The target is endoribonuclease YbeY from Gemmatimonadota: MLMGVARRVLAWERAPAGSRVEITLLSAAAMRRLNRRATGRRGLTDVIAYALPQPDGRLVGDVYICPAAAARVARNGVGMNEELMRLAVHGTLHVLGYDHPESARRTRSAMWRLQERYVQRLVRSRR

The starting nanobody, numbered sequentially along its chain: QVQLQESGGGLVQAGGSLRLSCAASRSLYNLLATNWYRQPPGMQRELVATIASDGSTKYADSVKGRFTISRDRARNTVYLQMNSLKPEDTGVYYCNAALGYSPYNFLLLYWGQGTQVTVSS

The structures here are modelled, so every effect on binding is a prediction rather than a measurement.

Problem: In which direction do the nanobody mutations Ser102 to His, Phe106 to Leu and Leu107 to Trp shift affinity?

Solution: Downward; affinity likely drops. In the starting CDR3 loop, Phe106 nestles among the target's Val47, Ala49, His90, Gly91 and His94, while Leu107 pairs backbones with a target strand. The mutant has no reliable pose, so contacts cannot identify a culprit.

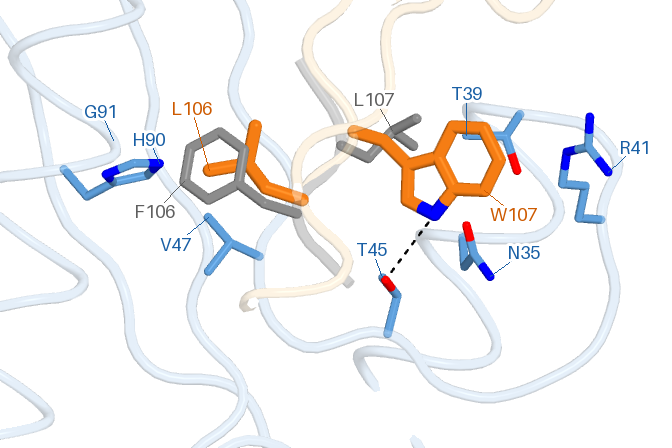
Leu107 to Trp and Phe106 to Leu near target Thr39 and Val47, with old side chains gray, new ones orange and the target blue. Here and below, any dashes link polar atoms that lie close in one sampled model; a bond that most other predictions lack is treated as absent in the text.

Problem: Is Asn30 to Arg with Tyr110 to Phe likely to strengthen binding?

Solution: No, probably neutral. In CDR1, Arg30 gains salt bridges to target Asp99 and Glu102, but the nanobody's Arg26 loses its own to Asp99, perhaps cancelling the benefit. Either ring at 110 rests on target Ala51.

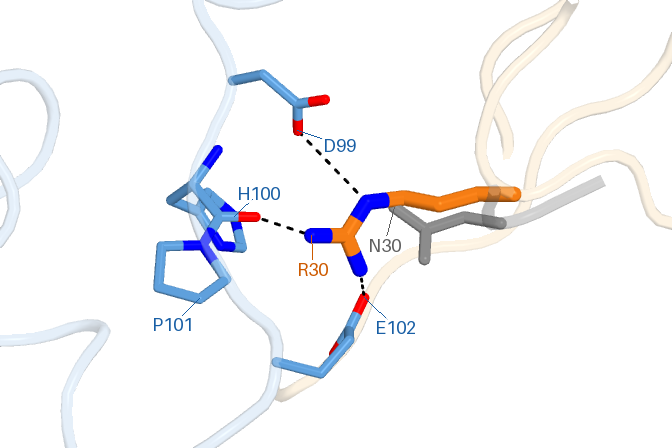
Asn30 to Arg near target Asp99 and Glu102.

Problem: Would Asn105 to Ile with Leu109 to Trp make a stronger or weaker candidate?

Solution: Far weaker, the prediction suggests. Both original residues pair their backbones with the target's Asp46 to Ala51 stretch. The replacements may disturb that pairing, but no dependable pose shows how.

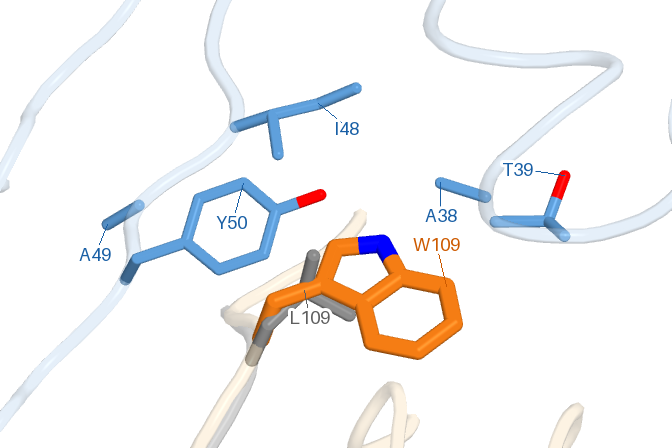
Leu109 to Trp near target Ile48 and Tyr50.

Problem: Which way do Tyr101 to Phe, Ser102 to Glu and Phe106 to Ala move affinity?

Solution: Downward; it likely drops sharply. The mutations remove the hydroxyl that bonds to target Asp99 and the ring lying against target His90. With the new pose uncertain, their separate effects are unknown.

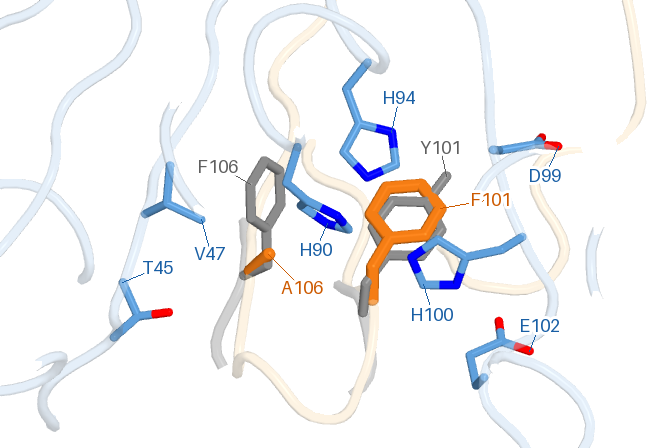
Phe106 to Ala and Tyr101 to Phe near target His90, His94 and Asp99.

Problem: Is Tyr29 to Ser with Ser102 to Arg likely to strengthen binding?

Solution: Yes, likely, and this becomes the running best. Ser29 grazes target Asp99, whereas tyrosine had no steady partner, and Arg102 keeps serine's backbone hydrogen bond to target Glu102. The nanobody's Asn96 gains a bond to target Ala38, while its Arg26 loses a salt bridge. These small exchanges don't clearly explain the gain.

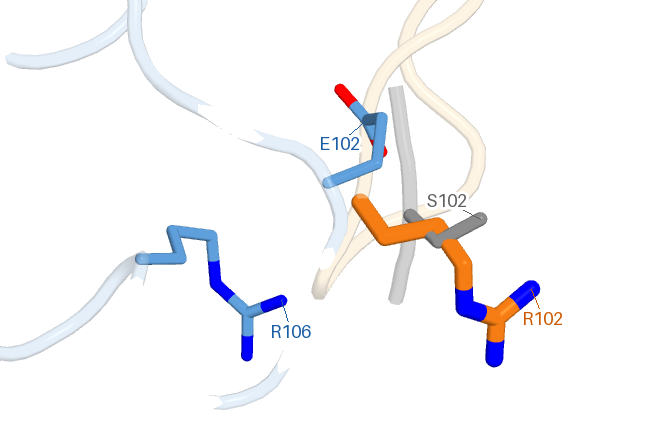
Ser102 to Arg near target Glu102 and Arg106.

Problem: Would Phe106 to Val make a stronger or weaker candidate?

Solution: Weaker, by prediction. Valine still touches target Val47 but loses Ala49, His90, Gly91 and His94. It appears too short to span the gap between the target's strand and helix.

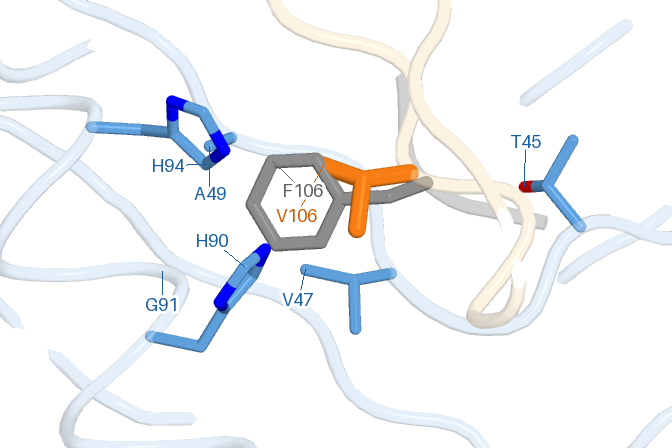
Phe106 to Val near target Val47, His90 and His94.

Problem: In which direction does Leu107 to Tyr shift affinity?

Solution: Downward; affinity likely falls. Tyrosine keeps leucine's contacts and adds target Asn35, Thr39 and Arg41, although the nanobody's Asn96 loses its bond to target Ala38. That loss, or the cost of burying a hydroxyl, may outweigh the extra packing.

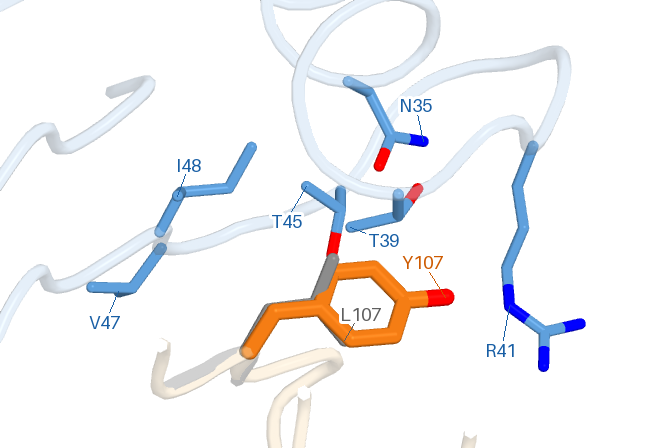
Leu107 to Tyr near target Asn35, Thr39 and Arg41.

Problem: Is Tyr101 to Val likely to strengthen binding?

Solution: No, it probably weakens it. Tyrosine lies across target His94, His100 and Glu102 and hydrogen-bonds to Asp99. Valine retains only His94, suggesting that the ring's reach matters.

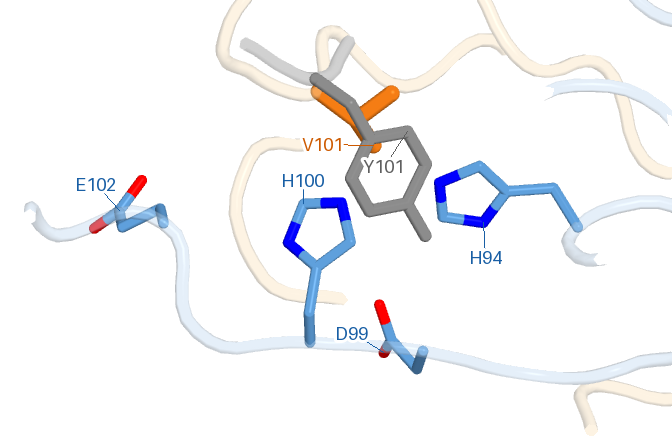
Tyr101 to Val near target His94 and Asp99.

Problem: Would Tyr104 to Leu with Leu108 to Trp bind more strongly or more weakly?

Solution: Far more weakly, as modelled. Tyr104 touches target Val73 and Leu87 and bonds to Glu83, while Leu108 sits against target Ala49 and His94. Lost anchoring and crowding are both plausible, but the mutant cannot be placed reliably.

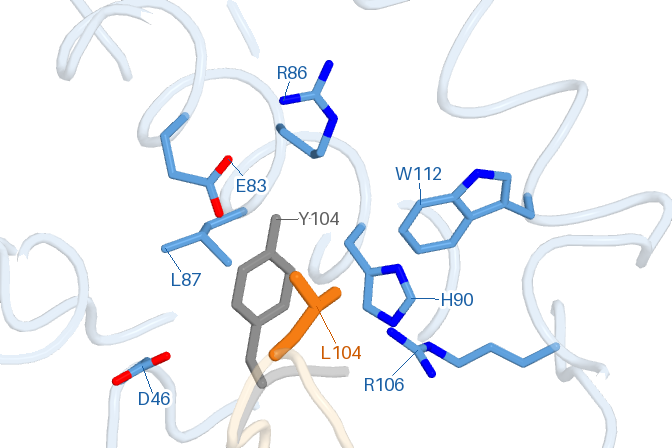
Tyr104 to Leu near target Glu83 and Leu87.

Problem: Which way does Tyr104 to Asp move affinity?

Solution: Downward; affinity likely drops. Aspartate forms a salt bridge with target Arg106 but abandons Val73, Leu87 and Glu83. A charge pair seems a poor trade for tyrosine's hydrophobic packing and hydrogen bond.

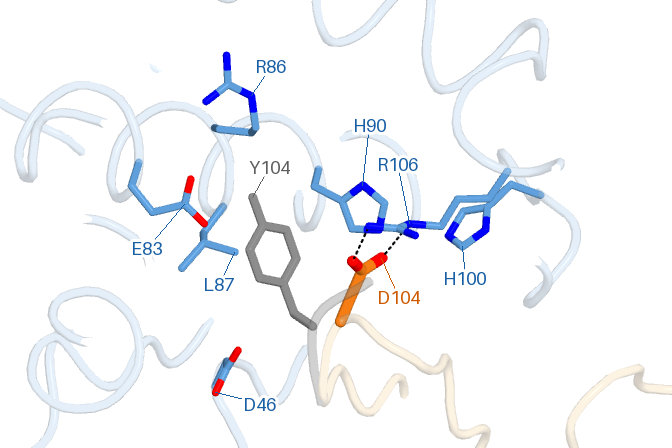
Tyr104 to Asp near target Glu83, Leu87 and Arg106.

Problem: Is Leu109 to Phe with Tyr110 to Phe likely to strengthen binding?

Solution: No, probably neutral. Phe109 adds contact with target Ala38, and Phe110 with target Pro53. However, the nanobody's Tyr37 and Asn96 lose hydrogen bonds to the target backbone around Ala38, which may offset the gain.

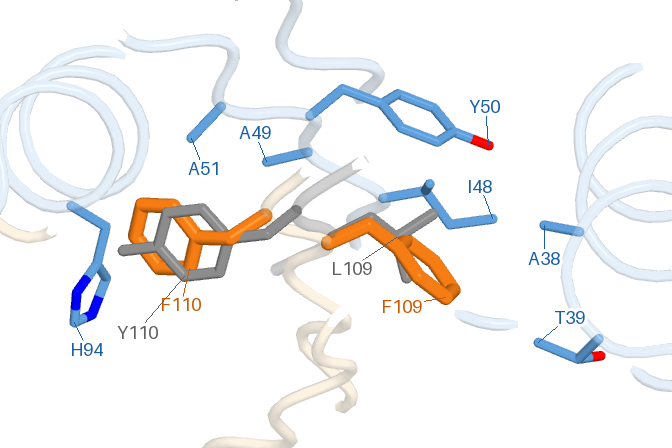
Leu109 to Phe and Tyr110 to Phe near target Ala38, Tyr50 and Ala51.

Problem: Would Asn105 to Asp make a stronger or weaker candidate?

Solution: Neither; predicted binding is about the same. Aspartate adds a hydrogen bond to target Thr45 and preserves the backbone bonds to Thr45, Asp46 and Val47. This position seems to work mainly through its backbone, which a similarly shaped side chain leaves undisturbed.

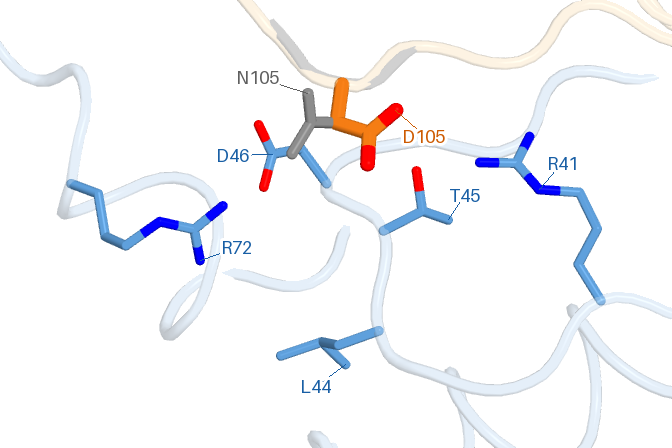
Asn105 to Asp near target Thr45 and Asp46.

Problem: In which direction does Ala98 to Leu shift affinity?

Solution: Upward; affinity likely rises, and Leu98 joins the running best. Alanine only brushes target Thr39, whereas leucine settles against both Thr39 and Arg41. The longer hydrophobic side chain plausibly fills space that a methyl group leaves empty.

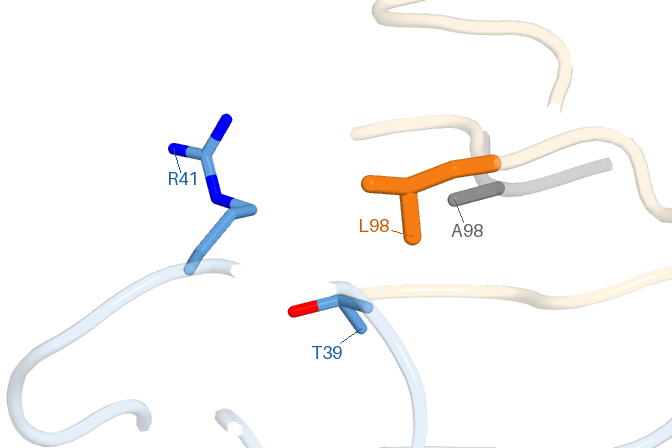
Ala98 to Leu near target Thr39 and Arg41.

Problem: Are Gly100 to Asp, Pro103 to His and Tyr104 to Phe likely to strengthen binding?

Solution: No, probably neutral. Asp100 gains a salt bridge to target Arg41, and position 103 trades target Arg106 for Glu102. Phe104 leaves tyrosine's site for target His100, Glu102 and Arg106. Gains and losses apparently balance.

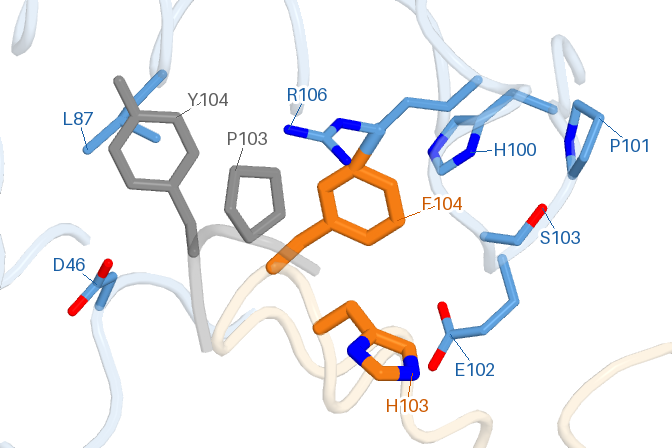
Tyr104 to Phe and Pro103 to His near target His100, Glu102 and Arg106.

Problem: Would Gly100 to Leu with Leu108 to Tyr make a stronger or weaker candidate?

Solution: Weaker, the prediction suggests. Leu100 reaches target Thr39, while Tyr108 exchanges packing against target Ala49 and His94 for Ala51 and a bond to the His94 backbone. The nanobody docks differently, perhaps because the original pose cannot accommodate the added bulk.

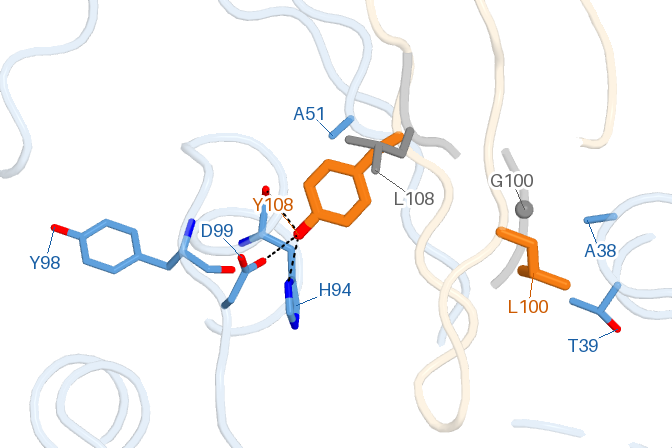
Leu108 to Tyr and Gly100 to Leu near target Thr39 and His94, with the old binder overlaid on the new pose.

Problem: Which way do Asn30 to Lys, Phe106 to Leu and Leu107 to Phe move affinity?

Solution: Upward; affinity likely rises, and all three enter the running best. Lys30 gains a salt bridge to target Asp99 and a bond to the His100 backbone. Leu106 touches less than phenylalanine but still spans target Val47 and His94. Phe107 adds target Thr39 and Arg41 without bringing a hydroxyl. No mutation can take the credit alone.

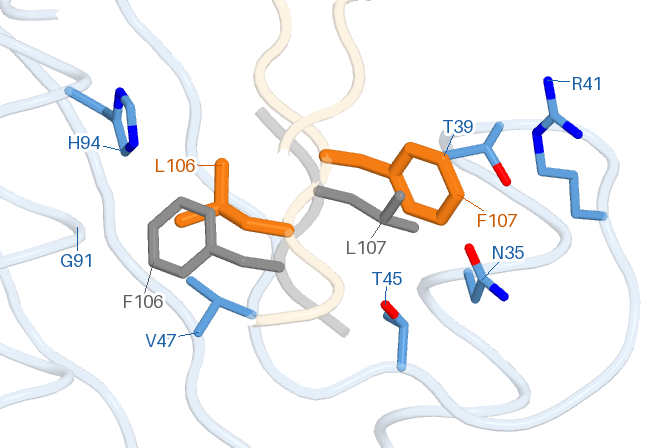
Leu107 to Phe and Phe106 to Leu near target Thr39, Arg41, Val47 and His94.

Problem: Are Tyr101 to Phe, Asn105 to Asp and Leu106 to Arg likely to strengthen binding?

Solution: No, they probably weaken it greatly. Arg106 leaves target His94 for a salt bridge with Asp46, and the nanobody's Asp105 loses its backbone pairing. Since Phe101 still touches target His94 and Asp105 alone looked neutral earlier, the charge at hydrophobic position 106 is the main suspect.

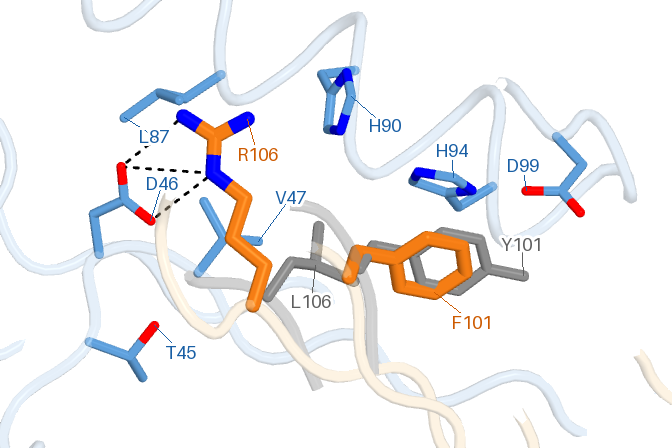
Leu106 to Arg and Tyr101 to Phe near target Asp46, Val47 and His94.

Problem: Would Arg102 to Pro with Tyr104 to Ser make a stronger or weaker candidate?

Solution: Far weaker, as modelled. Neither new residue holds a steady contact. Proline lacks a backbone NH, which may explain the lost bond to target Glu102, and serine seems too small to reach target Glu83, Leu87 and His90.

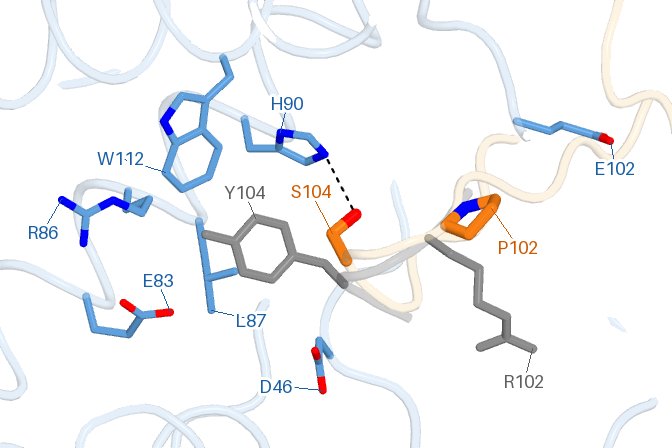
Tyr104 to Ser and Arg102 to Pro near target Glu83, Leu87 and Glu102.

The best design overall carries Tyr29 to Ser, Asn30 to Lys, Ala98 to Leu, Ser102 to Arg, Phe106 to Leu and Leu107 to Phe. It is predicted to bind far better than the start, with moderate confidence in its interface.

Its sequence: QVQLQESGGGLVQAGGSLRLSCAASRSLSKLLATNWYRQPPGMQRELVATIASDGSTKYADSVKGRFTISRDRARNTVYLQMNSLKPEDTGVYYCNALLGYRPYNLFLLYWGQGTQVTVSS

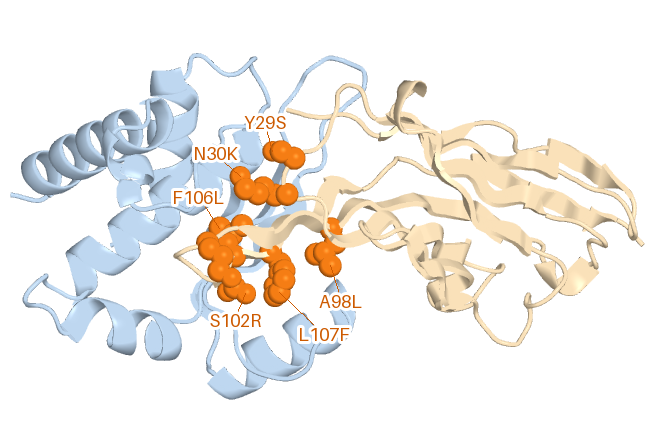
The final complex, with the target pale blue, the nanobody pale orange and mutated side chains as orange spheres.

So what does YbeY want from a binder? The predictions favor a CDR3 whose backbone at 105, 107 and 109 pairs with the target's Asp46 to Ala51. Around it, they favor hydrophobic side chains of suitable size: leucine at 98, leucine or phenylalanine at 106, 107 and 109, and leucine at 108. Tyrosine suits 101 and 104, where a ring can reach the target's helix. Ser29, Lys30 and Arg102 sit by the target's acidic Asp99 and Glu102, though each is favored only alongside other mutations.

The predictions argue against short side chains at the nanobody's 101, 104 and 106, and against tyrosine at 107. On the less direct evidence of combined mutations, they also discourage proline at 102, isoleucine at 105, arginine at 106, tyrosine at 108 and tryptophan at 107 through 109.